Client: How does a binder get a grip on a surface this polar? The site mixes acidic and basic side chains, which water already satisfies, with a proline and a few aromatic rings.

The target is a bacterial N-acetyltransferase, possibly just one domain: MKNGFTISTDKNKLDVDTIHDYLCNRSYWGKGRTIEVVQKSIDHSLCFGVYDENDHFFGFARVVTDYTVFAYLMDLFILEPYRNRGIGKKLVDHIVNDASFTDIRFWRLDTMDAHGLYRKYGFKEPARPERIMEKRKISN

The starting nanobody, numbered sequentially rather than by an antibody scheme, is: QVQLQESGGGLVQAGGSLRLSCAASGNISRINLVGWYRQAPGKEREFVAAIYKDGNALYADSVKGRFTISRDNAKNTVYLQMNSLKPEDTAVYYCASPTGRYWGQGTQVTVSS

Modelled complex:
């Protein structure tokens, strides 16, 4: 089945309202983000939009990167009506093989439940987890 | 602000038909993609069908050919015609947007063998 979809990095095509609503209502990681925060995140990332043959936006991901050493894959989703068609896998494949990233030394991401998907593209648990530190903003 | 309310559920024998309605309290044309989801006890919610305001419809494989979604923007209503019902179609059916911003209370559909 040829799935009549395209992947584009043209930020002018992004459905920012849909991205915001999904992150706030359906994602486990994006609750509480304002549309202004979402827009700023888009402005400072390489963003991938997924569109069906009628140009309907239905999927998204963004990469925070310096294009030479480090890339962090974030906010990947496919809207439910388009799931179970292998599109999420194809999106990850497209991103990790994008020509912009041929020099990237390492990639990172956080996932609660998609470890099997990302293992197919060489992601593993950190080899040296004791070297990874985080600081979280304290909520008031 | 749009609120969604489902109706039309009930008890039906296998092979039967039901028509679900989803009435919007606001202008449903503000919601580009509206659809139906279902959840059976102990199972994850699953996609059933969705329709764009331009009339383009999407269906889960499990309901293709048996269910038809339609949309009447003038009446602020989305419909799900369910034919050839099977016991595995038993679930609470929700009208919702795929982003989760708009979500109904659900209507029970029970298909007996």
């Amino acid at each position: 089945m040829k799935n009549g979809f395209t992947i584009s990095t043209d930020k002018n095509k992004l459905d920012v309202d849909t991205i915001h609503d999904y992150l706030c209502n359906r994602s486990y990681w994006g609750k509480g983000r304002t549309i202004e925060v979402v827009q700023k995140s888009i402005d400072h990332s390489l963003c991938f939009g997924v569109y069906d043959e009628n140009d309907h936006f239905f999927g998204f991901a963004r990469v925070v990167t310096d294009y030479t050493v480090f890339a962090y894959l974030m906010d990947l989703f496919i809207l439910e009506p388009y799931r179970n068609r292998g599109i999420g896998k194809k999106l990850v494949d497209h991103i990790v093989n994008d020509a912009s990233f041929t020099d990237i030394r390492f990639w990172r991401l956080d996932t609660m439940d998609a470890h099997g998907l990302y293992r197919k593209y060489g992601f593993k648990e950190p080899a040296r987890p004791e070297r990874i530190m985080e600081k979280r903003k304290i909520s008031n | 602000q749009v609120q969604l309310q489902e109706s039309g559920g009930g008890l039906v024998q296998a092979g039967g038909s039901l028509r679900l309605s989803c009435a919007a309290s606001g202008n449903i044309s503000r919601i580009n993609l509206v659809g139906w989801y279902r959840q059976a006890p102990g199972k994850e919610r699953e996609f059933v069908a969705a329709i764009y305001k331009d009339g383009n419809a999407l269906y889960a494989d499990s309901v293709k050919g048996r269910f038809t979604i339609s949309r009447d923007n003038a009446k602020n209503t989305v419909y799900l015609q369910m034919n050839s019902l099977k016991p595995e179609d038993t679930a609470v059916y929700y009208c919702a947007s795929p982003t989760g911003r708009y979500w109904g209370q659900g209507t029970q559909v029970t298909v007996s063998s």

Consultant: Polar contacts must repay the cost of shedding water, while rings offer surface to cover. In the starting model, the binder's CDR2 meets target His56 and Tyr82, its framework meets Glu80 and Pro81, and its CDR3 reaches Asp21, Arg26 and Pro81. All structures and binding effects here are predicted, not measured. Each variant is compared with the incumbent, the best design so far.

Client: Briefly, how does N56Q change binding?

Consultant: It leaves predicted binding about as is. The binder's Asn56, in CDR2, rests against target His56. Glutamine keeps that contact and adds hydrogen bonds to target Asp52, Asn54 and His56, which may merely replace bonds to water. The starting design remains the incumbent.

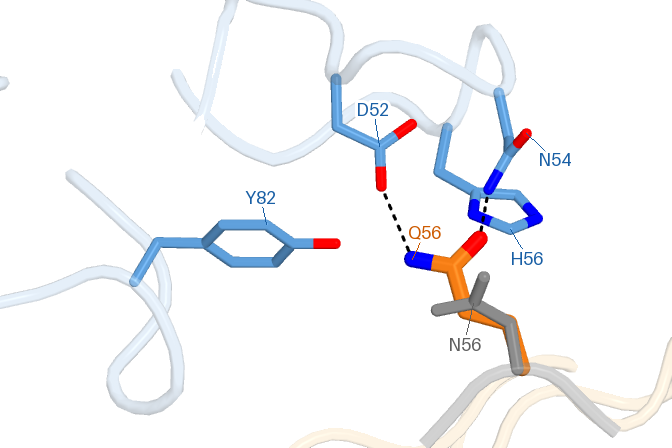
N56Q, with the old side chain gray, the new one orange, and target Asp52, Asn54, His56 and Tyr82 blue. Each close-up shows one of several predicted models, with close polar atoms joined by dashes; only those that persist from model to model count as bonds in the text.

Client: Does G100F weaken or strengthen binding?

Consultant: It weakens predicted binding greatly. Gly100 in CDR3 only grazes target Asn25 and Arg26, and with phenylalanine no reliable pose emerges. The ring may not fit, or the loop may need glycine's backbone freedom.

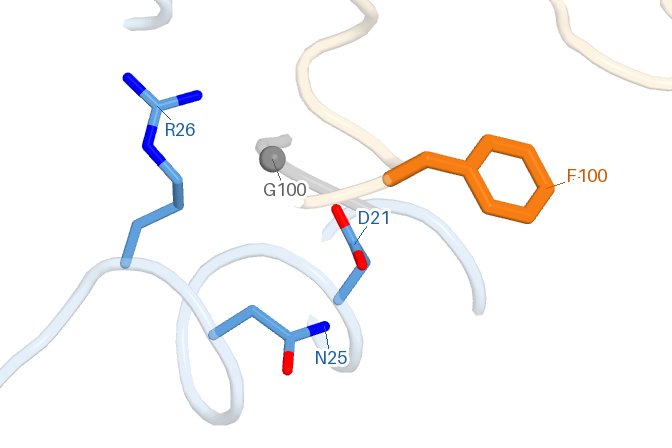
G100F, with target Asp21, Asn25 and Arg26.

Client: L58G: keep or toss?

Consultant: Toss; modelled binding worsens. Leu58 in CDR2 lies against target Tyr82. Glycine has no side chain to cover that ring, a likely reason the variant's placement becomes uncertain.

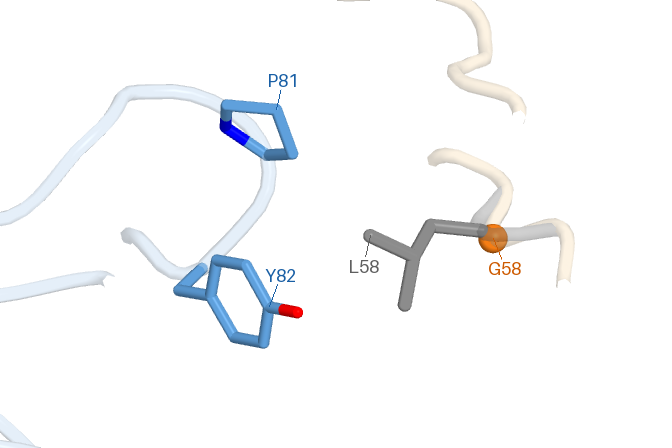
L58G laid onto the earlier design's pose, with target Pro81 and Tyr82.

Client: Tell me whether R101H binds better or worse than the incumbent.

Consultant: Neither; the predictions look about equal. Arg101 in CDR3 touches target Asp21 and forms a salt bridge with it, whereas histidine contacts and hydrogen-bonds to Asn25. The pose shifts: binder Ile31 reaches target Asp17, and binder Thr99 hydrogen-bonds to Asp21 and meets Tyr22, while binder Pro98 loses its backbone hydrogen bond to Arg26. Gains and losses seem to cancel, and Arg101 stays.

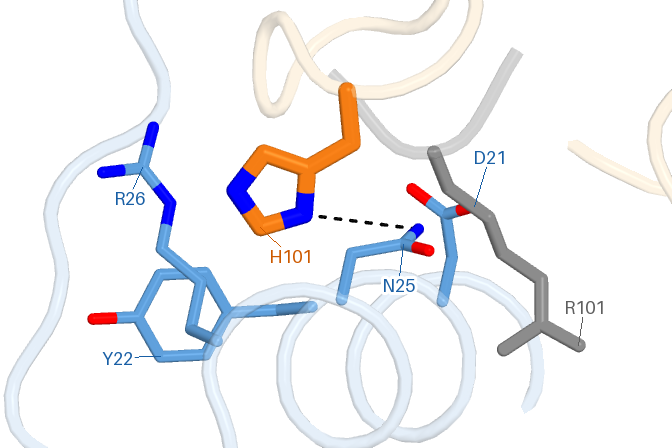
R101H, with the old binder laid onto the new pose beside target Asp21, Tyr22, Asn25 and Arg26.

Client: Suppose someone swaps in G100L. Is that an upgrade?

Consultant: No, a large predicted downgrade. Glycine's faint contact with target Asn25 and Arg26 gives way to a complex that cannot be modelled with confidence. Leucine fares like phenylalanine, suggesting a problem with bulk or backbone shape rather than aromaticity.

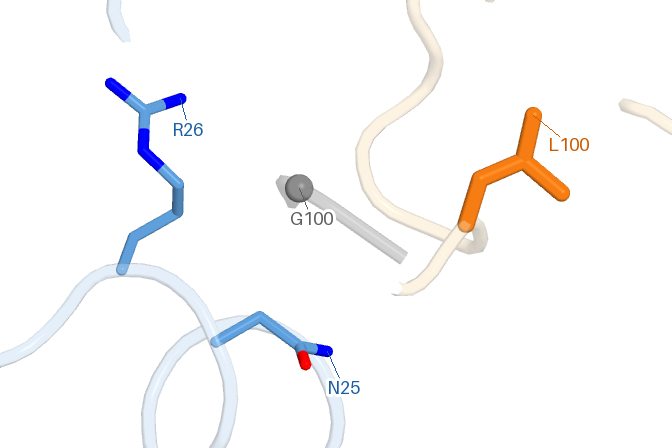
G100L laid onto the earlier design's pose, with target Asn25 and Arg26.

Client: Is P98I likely to hurt the interaction?

Consultant: No, it is predicted to help, and this variant becomes the incumbent. Like proline, isoleucine at this CDR3 position sits against target Pro81 and makes a backbone hydrogen bond to Arg26. The gain appears nearby, where the binder's framework Tyr37 now hydrogen-bonds to target Arg26 and Glu80. Removing proline's backbone constraint may let this region settle closer while keeping a nonpolar partner for Pro81.

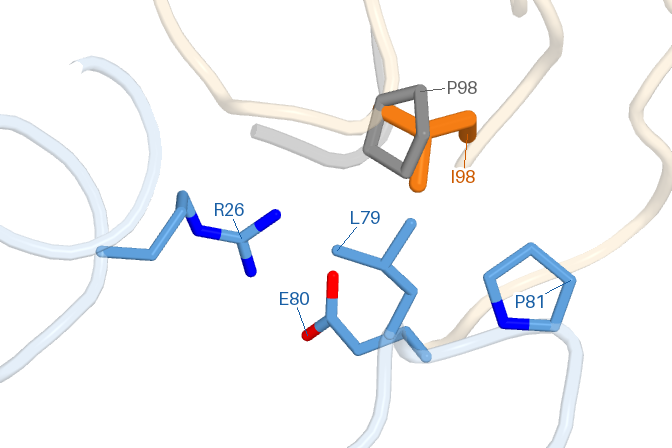
P98I, with target Arg26, Leu79, Glu80 and Pro81.

Client: What does Y52T do to binding?

Consultant: It erodes predicted binding severely. The binder's Tyr52, in CDR2, leans on target His56 and Tyr82 and hydrogen-bonds to the latter. Threonine yields no dependable pose. It has a hydroxyl too, but probably lacks the reach and flat surface to engage both rings.

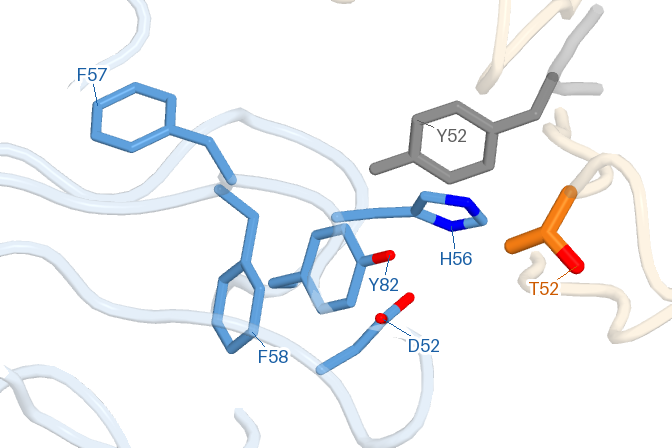
Y52T, with target Asp52, His56, Phe57, Phe58 and Tyr82.

Client: Does N56D strengthen binding or weaken it?

Consultant: Neither; the prediction is steady, so the incumbent stands. Aspartate keeps asparagine's contact with target His56 and adds a hydrogen bond to target Asn54. As with glutamine, extra polar bonding brings no clear benefit.

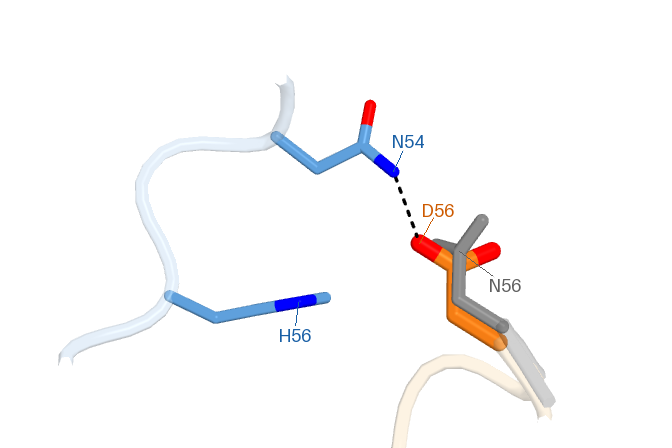
N56D, with target Asn54 and His56.

Client: Keep or toss T99R?

Consultant: Toss; computed binding is far worse. Thr99 in CDR3 nestles against Thr18 and Asp21 on a target helix. Arginine could in principle pair with that aspartate, yet the variant finds no convincing placement. Its long side chain may not fit here.

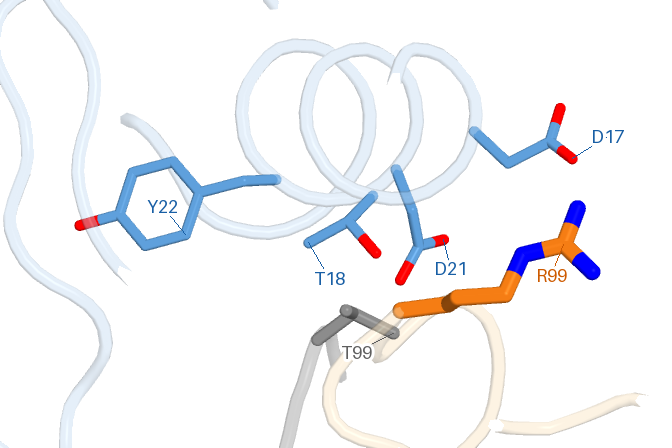
T99R, with target Asp17, Thr18, Asp21 and Tyr22.

Client: Is L33A better or worse than the incumbent?

Consultant: Worse, by prediction. Leu33 in CDR1 only brushes target Leu79 and Pro81, and alanine makes no consistent contact. Binder Tyr37 also loses its hydrogen bonds to target Arg26 and Glu80, so the leucine probably supports the surrounding geometry more than its light touch suggests.

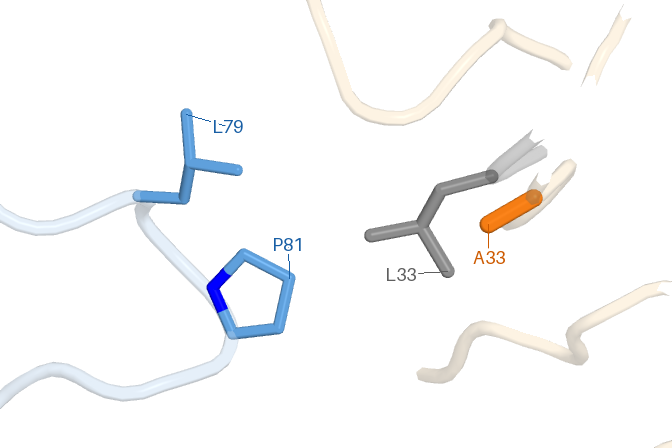
L33A, with target Leu79 and Pro81.

Client: Would R101L be an upgrade?

Consultant: No, a modelled downgrade. Arginine's contact and salt bridge with target Asp21 are exchanged for leucine lying against Asn25. A hydrocarbon offers nothing to the charge on Asp21, which plausibly explains the loss.

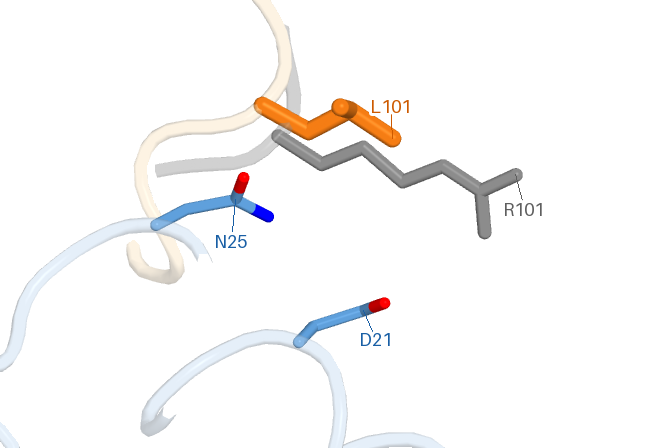
R101L, with target Asp21 and Asn25.

Client: Is T99D liable to hurt binding?

Consultant: Yes, the prediction says it hurts badly. Threonine's fit against target Thr18 and Asp21 gives way to an unresolved pose. Aspartate could repel Asp21, but since arginine also fares poorly, the broader inference is that this spot suits a compact, neutral side chain.

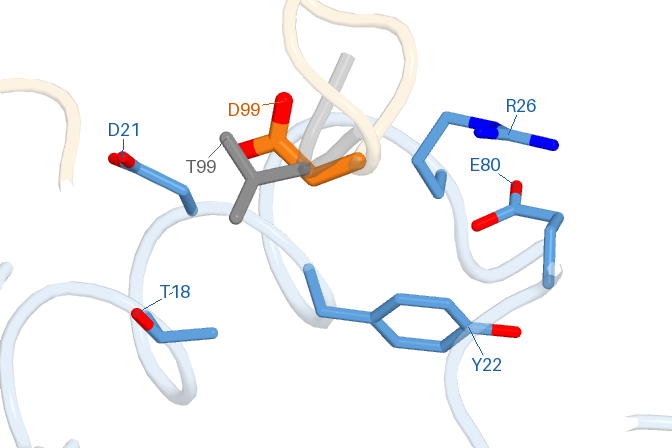
T99D, with target Thr18, Asp21, Tyr22, Arg26 and Glu80.

Client: How does N56V affect binding?

Consultant: It boosts predicted binding, and Val56 joins Ile98 in the incumbent. Valine rests on target His56 just as asparagine does, so the contacts alone don't explain the gain. A small nonpolar group may cover the ring at a lower cost in shed water than asparagine, glutamine or aspartate.

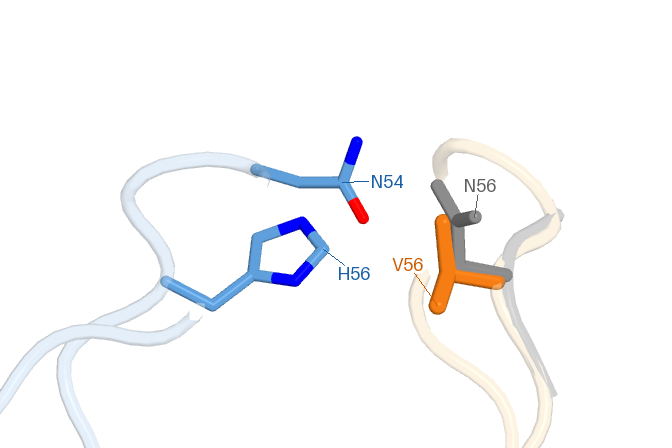
N56V, with target Asn54 and His56.

Client: On this incumbent, does R101H weaken or strengthen binding?

Consultant: It weakens it sharply in the model. Histidine again trades the salt bridge to target Asp21 for contact and a hydrogen bond with Asn25. On the starting design, that trade comes with a shifted pose and new contacts elsewhere; here, with Ile98 and Val56 present, no such compensation appears. A replacement's effect can evidently depend on its background.

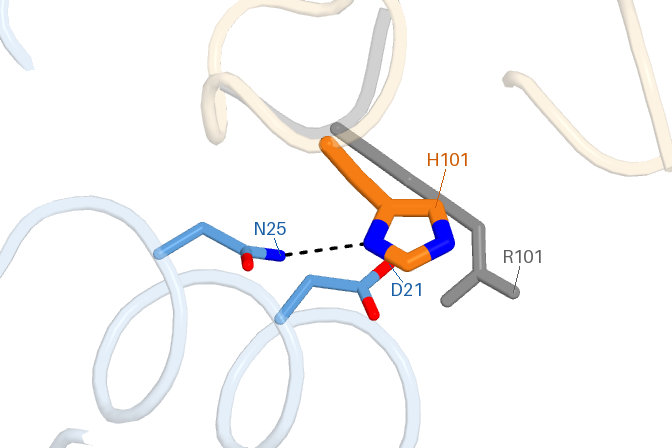
R101H, with target Asp21 and Asn25.

Client: And Y52K, keep or toss?

Consultant: Toss; predicted binding falls steeply. Tyrosine's contacts with target His56 and Tyr82, hydrogen bond included, give way to no trustworthy pose. Lysine has the length threonine lacks, but a flexible, charged chain seems a poor substitute for a ring.

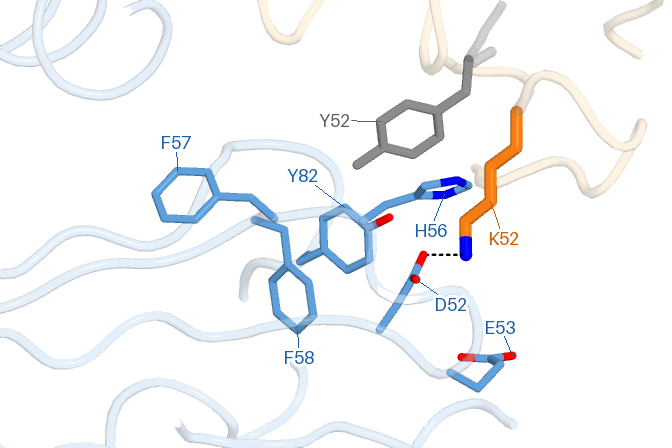
Y52K, with target Asp52, Glu53, His56, Phe57, Phe58 and Tyr82.

Client: Tell me whether Y52W leaves binding better or worse.

Consultant: Better, as modelled, and Trp52 enters the incumbent. Tryptophan retains tyrosine's contacts with target His56 and Tyr82 and the hydrogen bond to Tyr82, and adds one to His56. Taken with threonine and lysine, this suggests the position wants a broad aromatic face that can also hydrogen-bond.

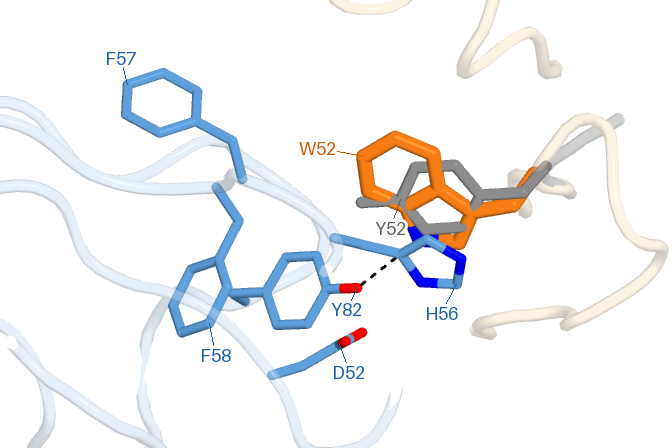
Y52W, with target Asp52, His56, Phe57, Phe58 and Tyr82.

Client: Suppose D54L goes in. Is that an upgrade?

Consultant: No, a major predicted downgrade. The binder's Asp54, in CDR2, hydrogen-bonds to target His56. Leucine's side chain cannot, and the variant has no well-defined pose. His56 seems to need a polar partner alongside its nonpolar ones, though aspartate may also help shape the loop.

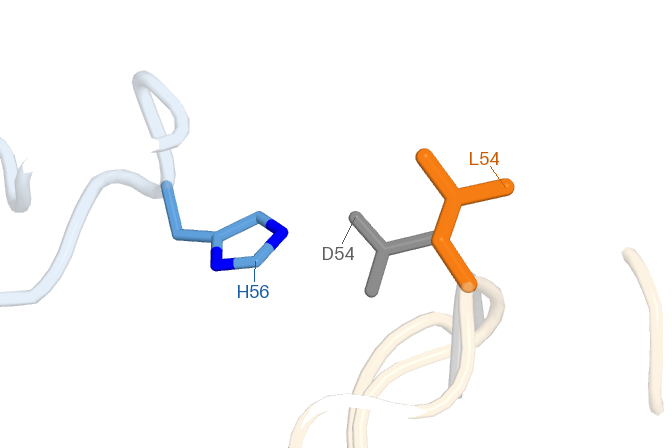
D54L laid onto the earlier design's pose, with target His56.

Client: Which design comes out best overall?

Consultant: The one carrying P98I, N56V and Y52W. Its predicted binding is far better than the starting design's, and its interface is modelled with confidence.

Its sequence is: QVQLQESGGGLVQAGGSLRLSCAASGNISRINLVGWYRQAPGKEREFVAAIWKDGVALYADSVKGRFTISRDNAKNTVYLQMNSLKPEDTAVYYCASITGRYWGQGTQVTVSS

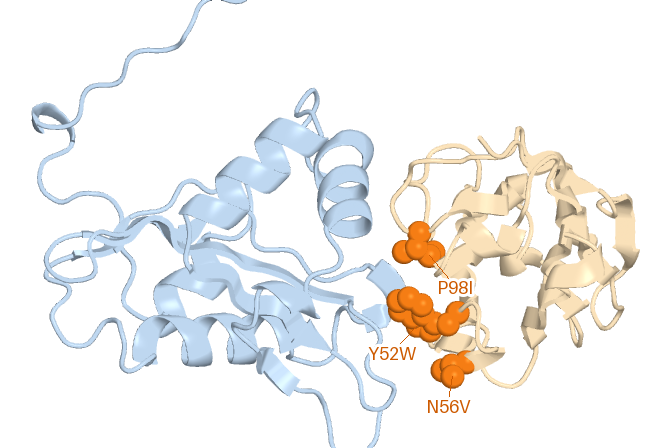
The final complex, with the target pale blue, the binder pale orange, and side chains that differ from the start as orange spheres.

Client: So what does this target want from a binder?

Consultant: Around target His56 and Tyr82, the predictions favor binder Trp52 as a large hydrogen-bonding aromatic, Val56 as a small nonpolar neighbor, Asp54 as a polar partner, and Leu58 to cover Tyr82. Target Pro81 is surrounded by nonpolar side chains from binder Phe47, Ala50, Leu58 and Ile98. Binder Tyr37 links target Arg26 and Glu80, apparently supported by Leu33 and Ile98. Near target Asp21, the predictions favor compact, neutral Thr99, glycine at binder position 100, and Arg101 for the salt bridge.

On the binder, they argue against bulk at 100, either charge at 99, trimming Leu33 or Leu58, losing the ring at 52, and giving up Asp54 or Arg101 without compensation. Extra hydrogen bonds from position 56 bring no clear predicted gain.